Our target is a bacterial ribonuclease P protein component.

Target sequence: MPECFAQHERIKRKTDFQRVYQEGSKRVSSSFILYSTIEQGRSYCRLGITASRKVGNAVVRNRCKRVLREIFRRHKPLLPQGMDIVVVVRRAMTEKRYHEILDEFCCALS

Starting nanobody: QVQLVESGGGVVQPGRSLRLSCAASGFTGDMFRNGWYRQAPGKQRELVASIDGIDGIINYADSVKGRFTISRDNSKNTMYLQMNSLKPEDTAVYYCATSHNPDSDEYDYWGQGTQVTVSS

Predicted structure:
């Protein structure tokens, strides 16, 4: 199911987040900071999302996460195999429309 | 290993100013969370000021608002605390702290501390 977002496609462990922050390529946009790296020996991509309480309340943060998960789900066939992506949400994302965030995401990964 | 070194502490009269510096070395990643804390003798450590590395959002303890200013110079990996209108109750050991984790309330690294004494 190429548009599903399965549990194994989620980055959950703190050590995995830290590895991507330190070893990954960094791209800054107004909506987020995106870190990425490619892991050998794995065919599927993974996504981790960090949205601190300074971004907004739980409703606001969950909307940001849903938007990024939707973008990832729809666009993962275009990504290199084995890519780990960590997105650190910035406050400005809360005021953006889906297509603006999508454009920033695609630009960060090009 | 990351090391944080505070400087700029000292003994001053009430109403005077001090500027604390926190220099980071051995660090190659983003500092998502940054703060100054203080601990007076017999008291618990308390937050004085914080500045995040994501959007630059600043917070101050009520007791220092309008008197203290936190800032950061990313080119020097240095954080500052400008302390104006110092009062005897500001007497404490001041610590800087930073974290590579944007999601945690805990800090990964702490400095050894610098003494600030405000006495008449």
């Amino acid at each position: 199911m190429p548009e599903c977002f399965a549990q194994h496609e989620r980055i959950k462990r703190k050590t995995d987040f830290q590895r991507v922050y330190q070893e990954g390529s960094k791209r800054v946009s107004s909506s987020f900071i995106l870190y990425s790296t490619i892991e050998q020996g794995r065919s599927y991509c993974r996504l981790g999302i960090t949205a601190s309480r300074k971004v907004g309340n739980a409703v606001v943060r969950n909307r940001c996460k849903r938007v990024l998960r939707e973008i990832f789900r729809r666009h993962k066939p275009l990504l290199p195999q084995g890519m780990d992506i960590v997105v650190v949400v910035r406050r400005a994302m809360t005021e953006k429309r889906y297509h603006e965030i999508l454009d920033e995401f695609c630009c960060a990964l090009s | 290993q990351v090391q944080l070194v505070e400087s700029g502490g000292g003994v001053v009269q009430p109403g005077r100013s001090l500027r604390l510096s926190c220099a980071a070395s051995g660090f190659t990643g983003d500092m998502f969370r940054n703060g100054w804390y203080r601990q007076a003798p017999g008291k618990q450590r308390e937050l004085v000021a914080s500045i995040d590395g994501i959007d630059g959002i600043i917070n101050y303890a009520d007791s220092v608002k309008g008197r203290f200013t936190i800032s950061r110079d990313n080119s020097k990996n240095t954080m500052y605390l400008q302390m104006n209108s110092l009062k005897p109750e500001d007497t404490a050991v001041y610590y800087c702290a930073t974290s590579h984790n944007p999601d945690s309330d805990e800090y990964d690294y702490w400095g050894q501390g610098t003494q600030v004494t405000v006495s008449s």

Nothing here has been measured in an experiment: structures and binding effects alike are computational predictions.

The first trial makes two binder mutations, F27Y in CDR1 and D103E in CDR3, numbering sequentially along each chain. The modelled interface improves. Where D103 rested against target T50, the longer glutamate also reaches target A51, hydrogen-bonds to its backbone and forms a salt bridge with K65. Binder Y27 grazes target Q22, whereas F27 had no stable partner, and binder P102 slips off target Y21. Extra reach at 103 is a plausible explanation, though we cannot separate the mutations. Both enter the current lead.

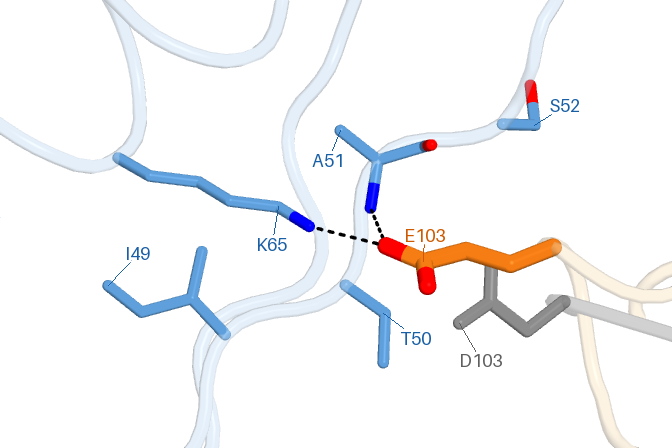
D103E is shown with the old side chain gray, the new one orange, and target T50, A51 and K65 blue. The close-ups each come from a single predicted structure, whose polar contacts are dashed; the text follows the consensus of the predictions, so the two can differ.

Next we take D52R, in CDR2. It is predicted to bind far worse. The aspartate forms a salt bridge with target K54, and with arginine the binder has no reliable placement. Putting a large, positive side chain beside a lysine probably turns attraction into repulsion. We keep D52.

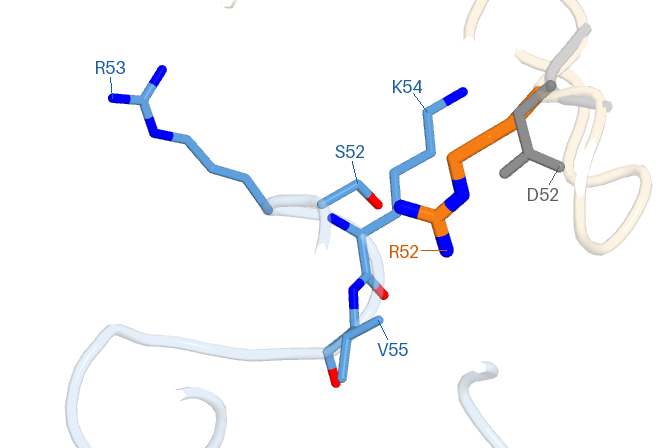
D52R is overlaid on the earlier pose, near target R53 and K54.

Trial 3 pairs F32S with D105P, which is expected to hurt badly. Binder F32 lies against target Y21, Y35 and V88, while binder D105 pairs with target R53. The variant's position is uncertain, but it gives up both an aromatic ring and a complementary charge. Either loss could matter, and neither mutation stays.

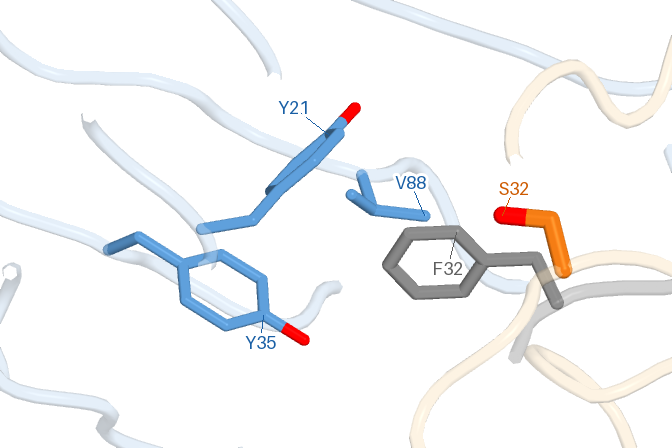
F32S is laid onto the earlier pose beside target Y21, Y35 and V88.

With H100M and E103I, the modelled interface deteriorates. The histidine's hydrogen bonds to target Q18 give way to glancing contacts from methionine. Isoleucine still meets target T50, but loses the glutamate's links to A51 and K65. Binder R33 also ends up near the like charge of target K54. Both mutated sites may prefer polar partners, and the current lead stands.

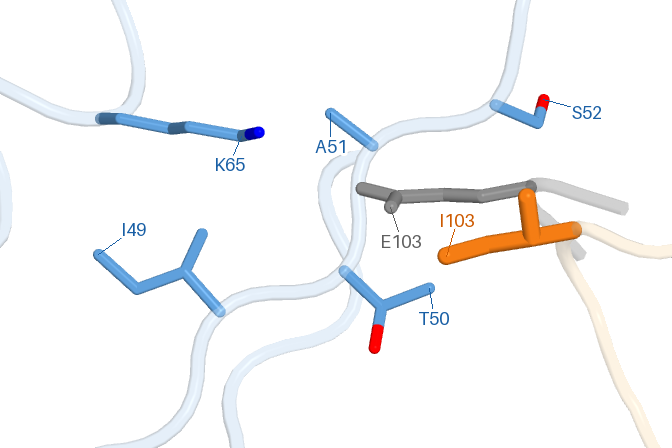
E103I appears with target T50, A51 and K65.

Now consider P102T, in CDR3. It is predicted to diminish binding sharply. The proline sits against target T50, and no dependable complex emerges with threonine. Proline restricts the backbone, so it may be holding this loop in a useful shape. We leave it in place.

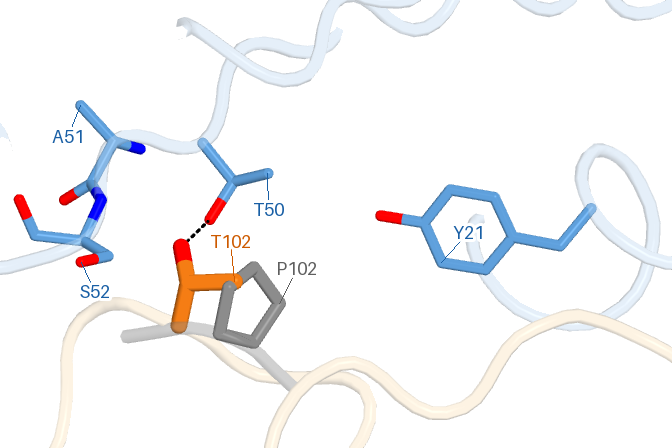
P102T is shown near target Y21 and T50.

Trial 6 combines T28E and D30Q, and the variant is predicted to bind much worse. Binder T28 only brushes target Q22, but D30 makes a salt bridge with target K26 and a hydrogen bond to Y35. We have no trustworthy new contacts to inspect. Neutral glutamine cannot supply that salt bridge, which is a reasonable suspect, although T28E may contribute. Both are dropped.

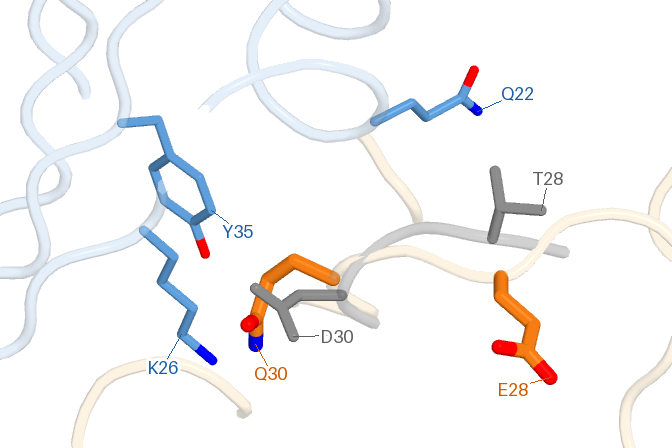
D30Q and T28E are overlaid on the earlier pose with target Q22, K26 and Y35.

Trial 7 brings R33Y and G53A, which together are predicted to boost binding. Neither old residue had a lasting contact. Now the tyrosine lies against target K54, and the alanine lightly touches target I33. Nearby, binder D55 moves its salt bridge from target R90 to R91. Binder P102 regains target Y21, while binder I57 leaves target K54. An uncharged ring plausibly suits a lysine neighbour better than arginine does, but the credit belongs to the pair, and both join the current lead.

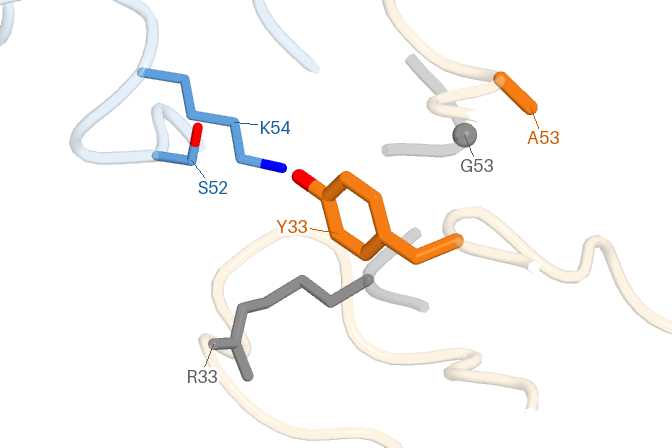
R33Y and G53A are shown with target S52 and K54.

What about Y27F with D30P? This is expected to hurt severely, and the binder cannot be placed with confidence. In the current lead, Y27 hydrogen-bonds to target Q18, and phenylalanine lacks its hydroxyl. Proline removes the carboxylate facing target K26 and Y35, and may also distort CDR1. We retain Y27 and D30.

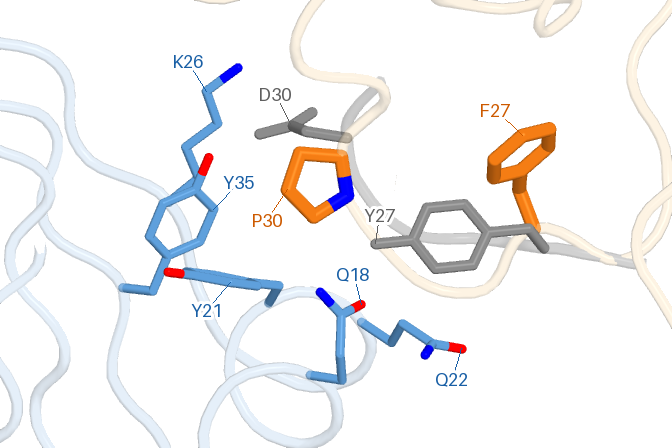
D30P and Y27F are laid onto the earlier pose near target Q18, K26 and Y35.

The next mutation, G56S, leaves predicted binding essentially unchanged. Glycine and serine both just skim target R90, suggesting that this edge of CDR2 has room for a small side chain but little use for it. The current lead keeps glycine.

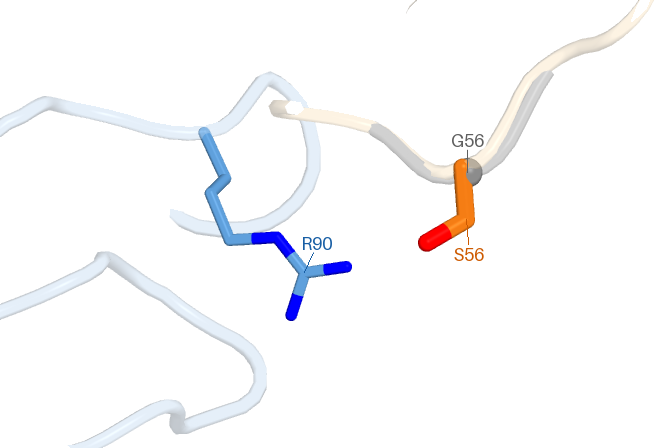
G56S appears beside target R90.

In trial 10, with Y27N and E103V, the modelled interface deteriorates drastically. Binder Y27 engages target Q18 and Q22, while binder E103 sits against target T50 and hydrogen-bonds to the A51 backbone. The variant yields no credible arrangement. Asparagine may be too short, and valine's side chain cannot hydrogen-bond at all. Neither is carried forward.

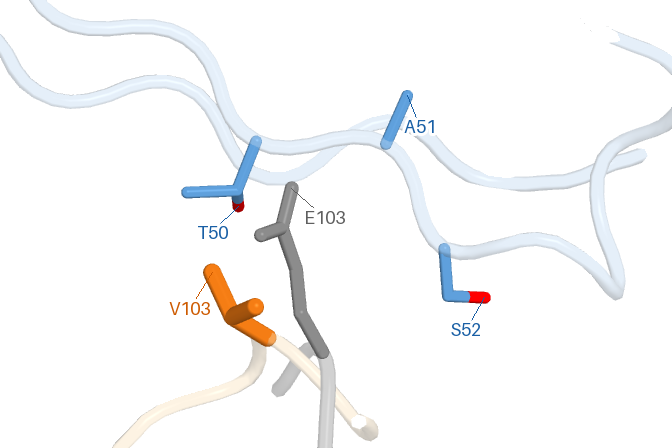
E103V is shown with target T50, A51 and S52.

Trial 11 is E106G, in CDR3, and it is expected to help. Neither residue makes a persistent contact with the target. Elsewhere, binder Y27 settles against target Q18 and binder T28 gains a hydrogen bond to target Q22, while binder F32 and P102 lose target V88. Direct contacts do not explain the gain, which might come from a change in loop flexibility. G106 becomes part of the current lead.

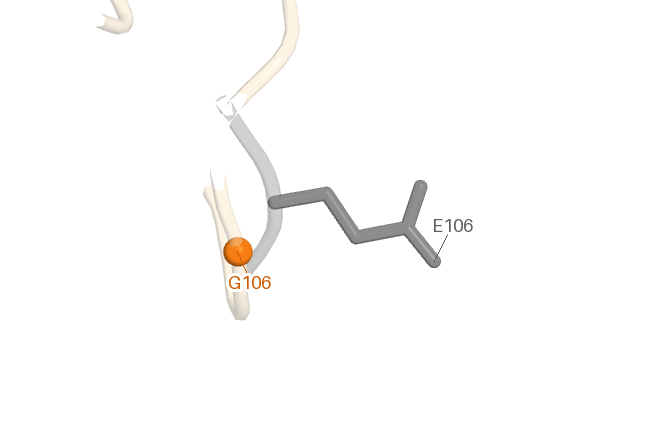
E106G is shown with no target residue close enough to draw.

We turn to F32Y with P102R, a combination predicted to diminish binding greatly. Both original residues rest on target Y21, with the phenylalanine also meeting Y35 and the proline T50. The new geometry is unresolved. An added hydroxyl or a long, charged side chain may fit poorly on this shared surface, and we keep neither.

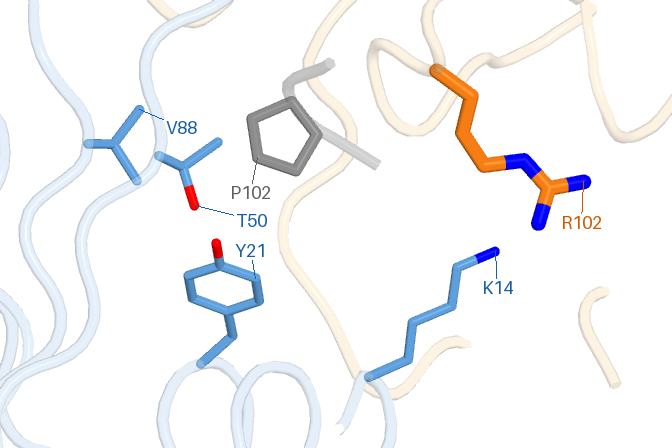
P102R is overlaid on the earlier pose among target K14, Y21, T50 and V88.

Trial 13 introduces G29N and D30S. This variant is predicted to bind worse. Where glycine only grazed the target, asparagine makes backbone hydrogen bonds with target K26 and Y35. Serine, however, touches target Y21 and gives up the aspartate's salt bridge to K26. Binder Y27 and T28 also lose their hydrogen bonds to target Q18 and Q22. The new contacts apparently do not repay those losses, so the current lead stays.

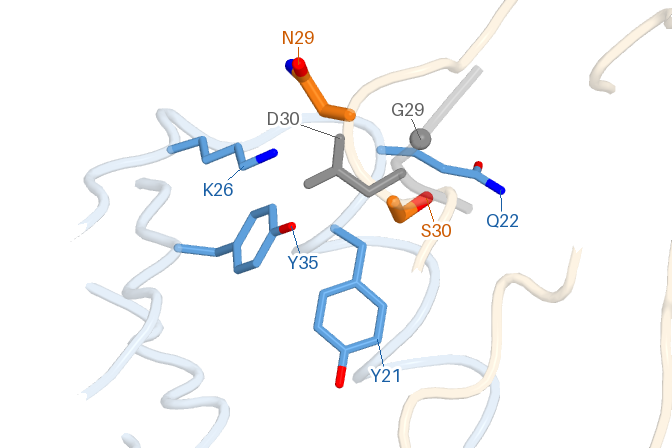
D30S and G29N appear with target Y21, Q22, K26 and Y35.

Back in CDR2, I54P is expected to hurt a great deal. Isoleucine nestles against target V88 and R90. Proline keeps the V88 contact and the backbone hydrogen bond to R90, but no longer packs against that arginine, and binder D52 loses a salt bridge to target R91. Other contacts are gained, so the size of the penalty is only partly explained. We keep isoleucine.

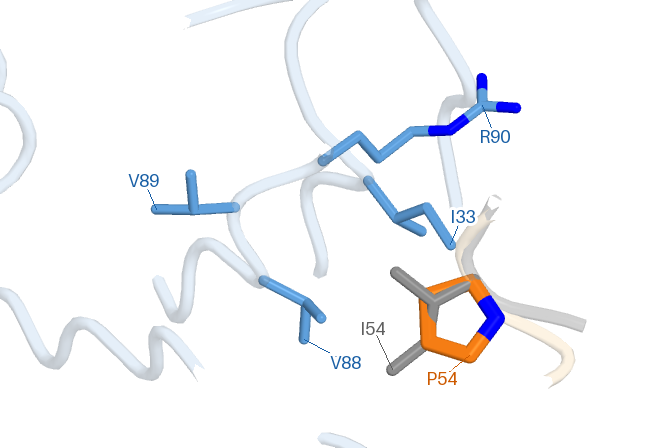
I54P is shown beside target I33, V88 and R90.

With D52Y and E103W together, the nanobody is predicted to bind far worse. Binder D52 now pairs with target R91, and binder E103 fits along target T50, A51 and S52. Both acids become bulky aromatics, and no convincing binding mode remains. Lost charge or crowding could be responsible, and the pair is set aside.

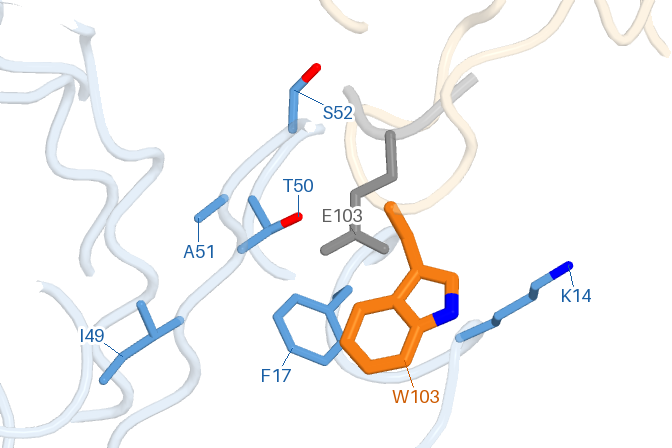
E103W appears near target F17, T50, A51 and S52.

Trial 16 tests I54M. The modelled interface deteriorates severely, leaving no well-defined complex. Methionine is hydrophobic too, so the contact with target V88 and R90 seems to depend on isoleucine's branched shape, which proline also lacks. Binder I54 stays.

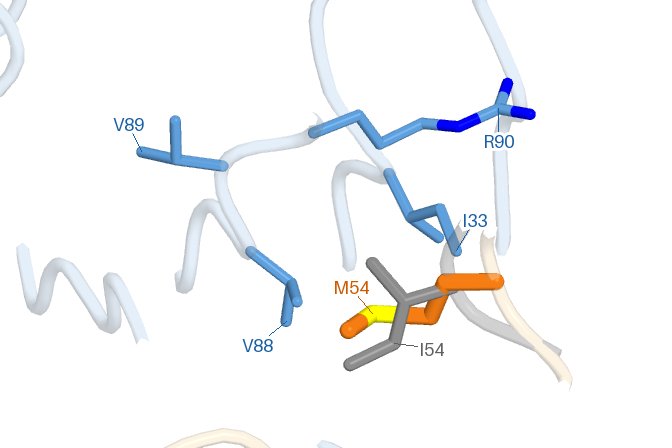
I54M is shown with target I33, V88 and R90.

Next, D52Y is combined with D55Y. The pair is predicted to diminish binding steeply. Both aspartates form salt bridges with target R91, and binder D55 also hydrogen-bonds to its backbone. The variant's contacts cannot be assigned reliably, but removing both charges probably leaves CDR2 poorly matched to this basic patch. The aspartates remain.

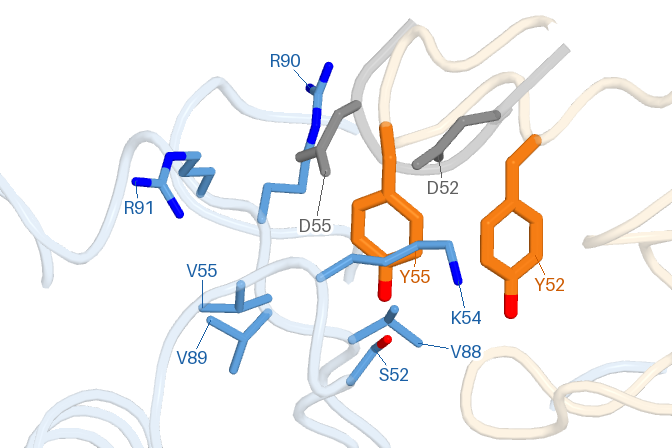
D55Y and D52Y appear near target K54, R90 and R91.

Trial 18 is E103Y, which is expected to hurt substantially. Tyrosine keeps contact with target T50 and lies against A51, but leaves S52 and hydrogen-bonds to the backbone of I49 instead of A51. Those exchanges alone hardly explain so large a drop. Glutamate's charge and flexibility may matter, and we retain it.

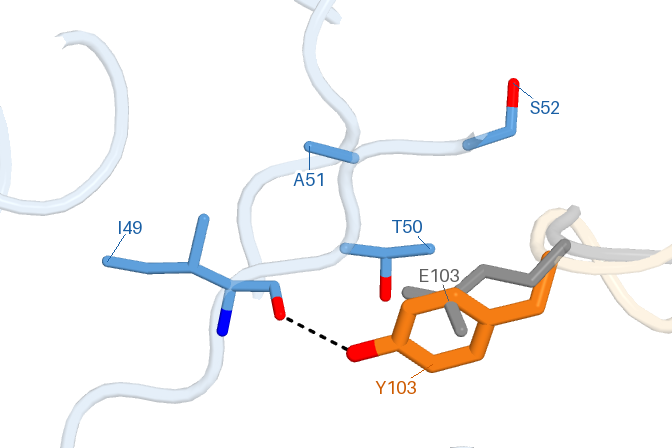
E103Y is shown with target I49, T50, A51 and S52.

The best design overall is therefore the one from trial 11, carrying F27Y, R33Y, G53A, D103E and E106G. It is predicted to bind far better than the start, with a confidently modelled interface.

Final sequence: QVQLVESGGGVVQPGRSLRLSCAASGYTGDMFYNGWYRQAPGKQRELVASIDAIDGIINYADSVKGRFTISRDNSKNTMYLQMNSLKPEDTAVYYCATSHNPESDGYDYWGQGTQVTVSS

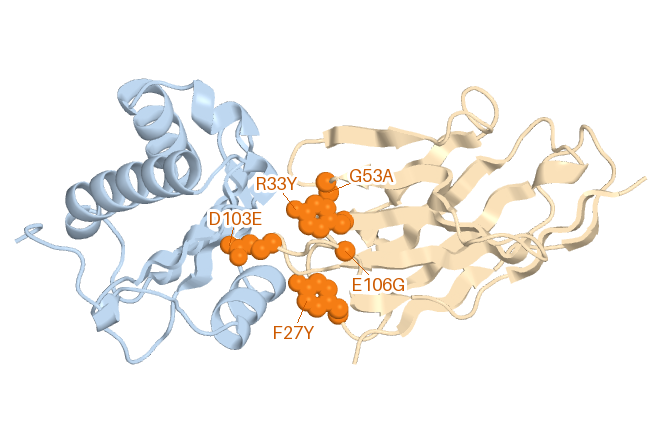
The whole final complex shows the target in pale blue, the binder in pale orange, and side chains that differ from the start as orange spheres.

So what does this target want? The predictions favor acidic binder residues facing its basic ones: D30 at target K26, D52 and D55 at target R91, and D105 at target R53. At binder position 103, they favor glutamate reaching the backbone of target A51.

Around those charges, the preferred design packs closely. Binder I54 meets target V88 and R90, binder P102 meets target Y21 and T50, and the rings of binder F32 and Y33 meet target Y21 and K54 respectively. Binder Y27, T28 and H100 add hydrogen bonds to the target's Q18 and Q22 patch, while glycine at 106 seems to help indirectly.

The predictions argue against removing or reversing the interface's negative charges, putting hydrophobic or aromatic side chains at 103, and replacing I54 or P102, where shape appears to count. That advice is firmest at binder positions 52, 54, 102 and 103, where single mutations isolate the effect.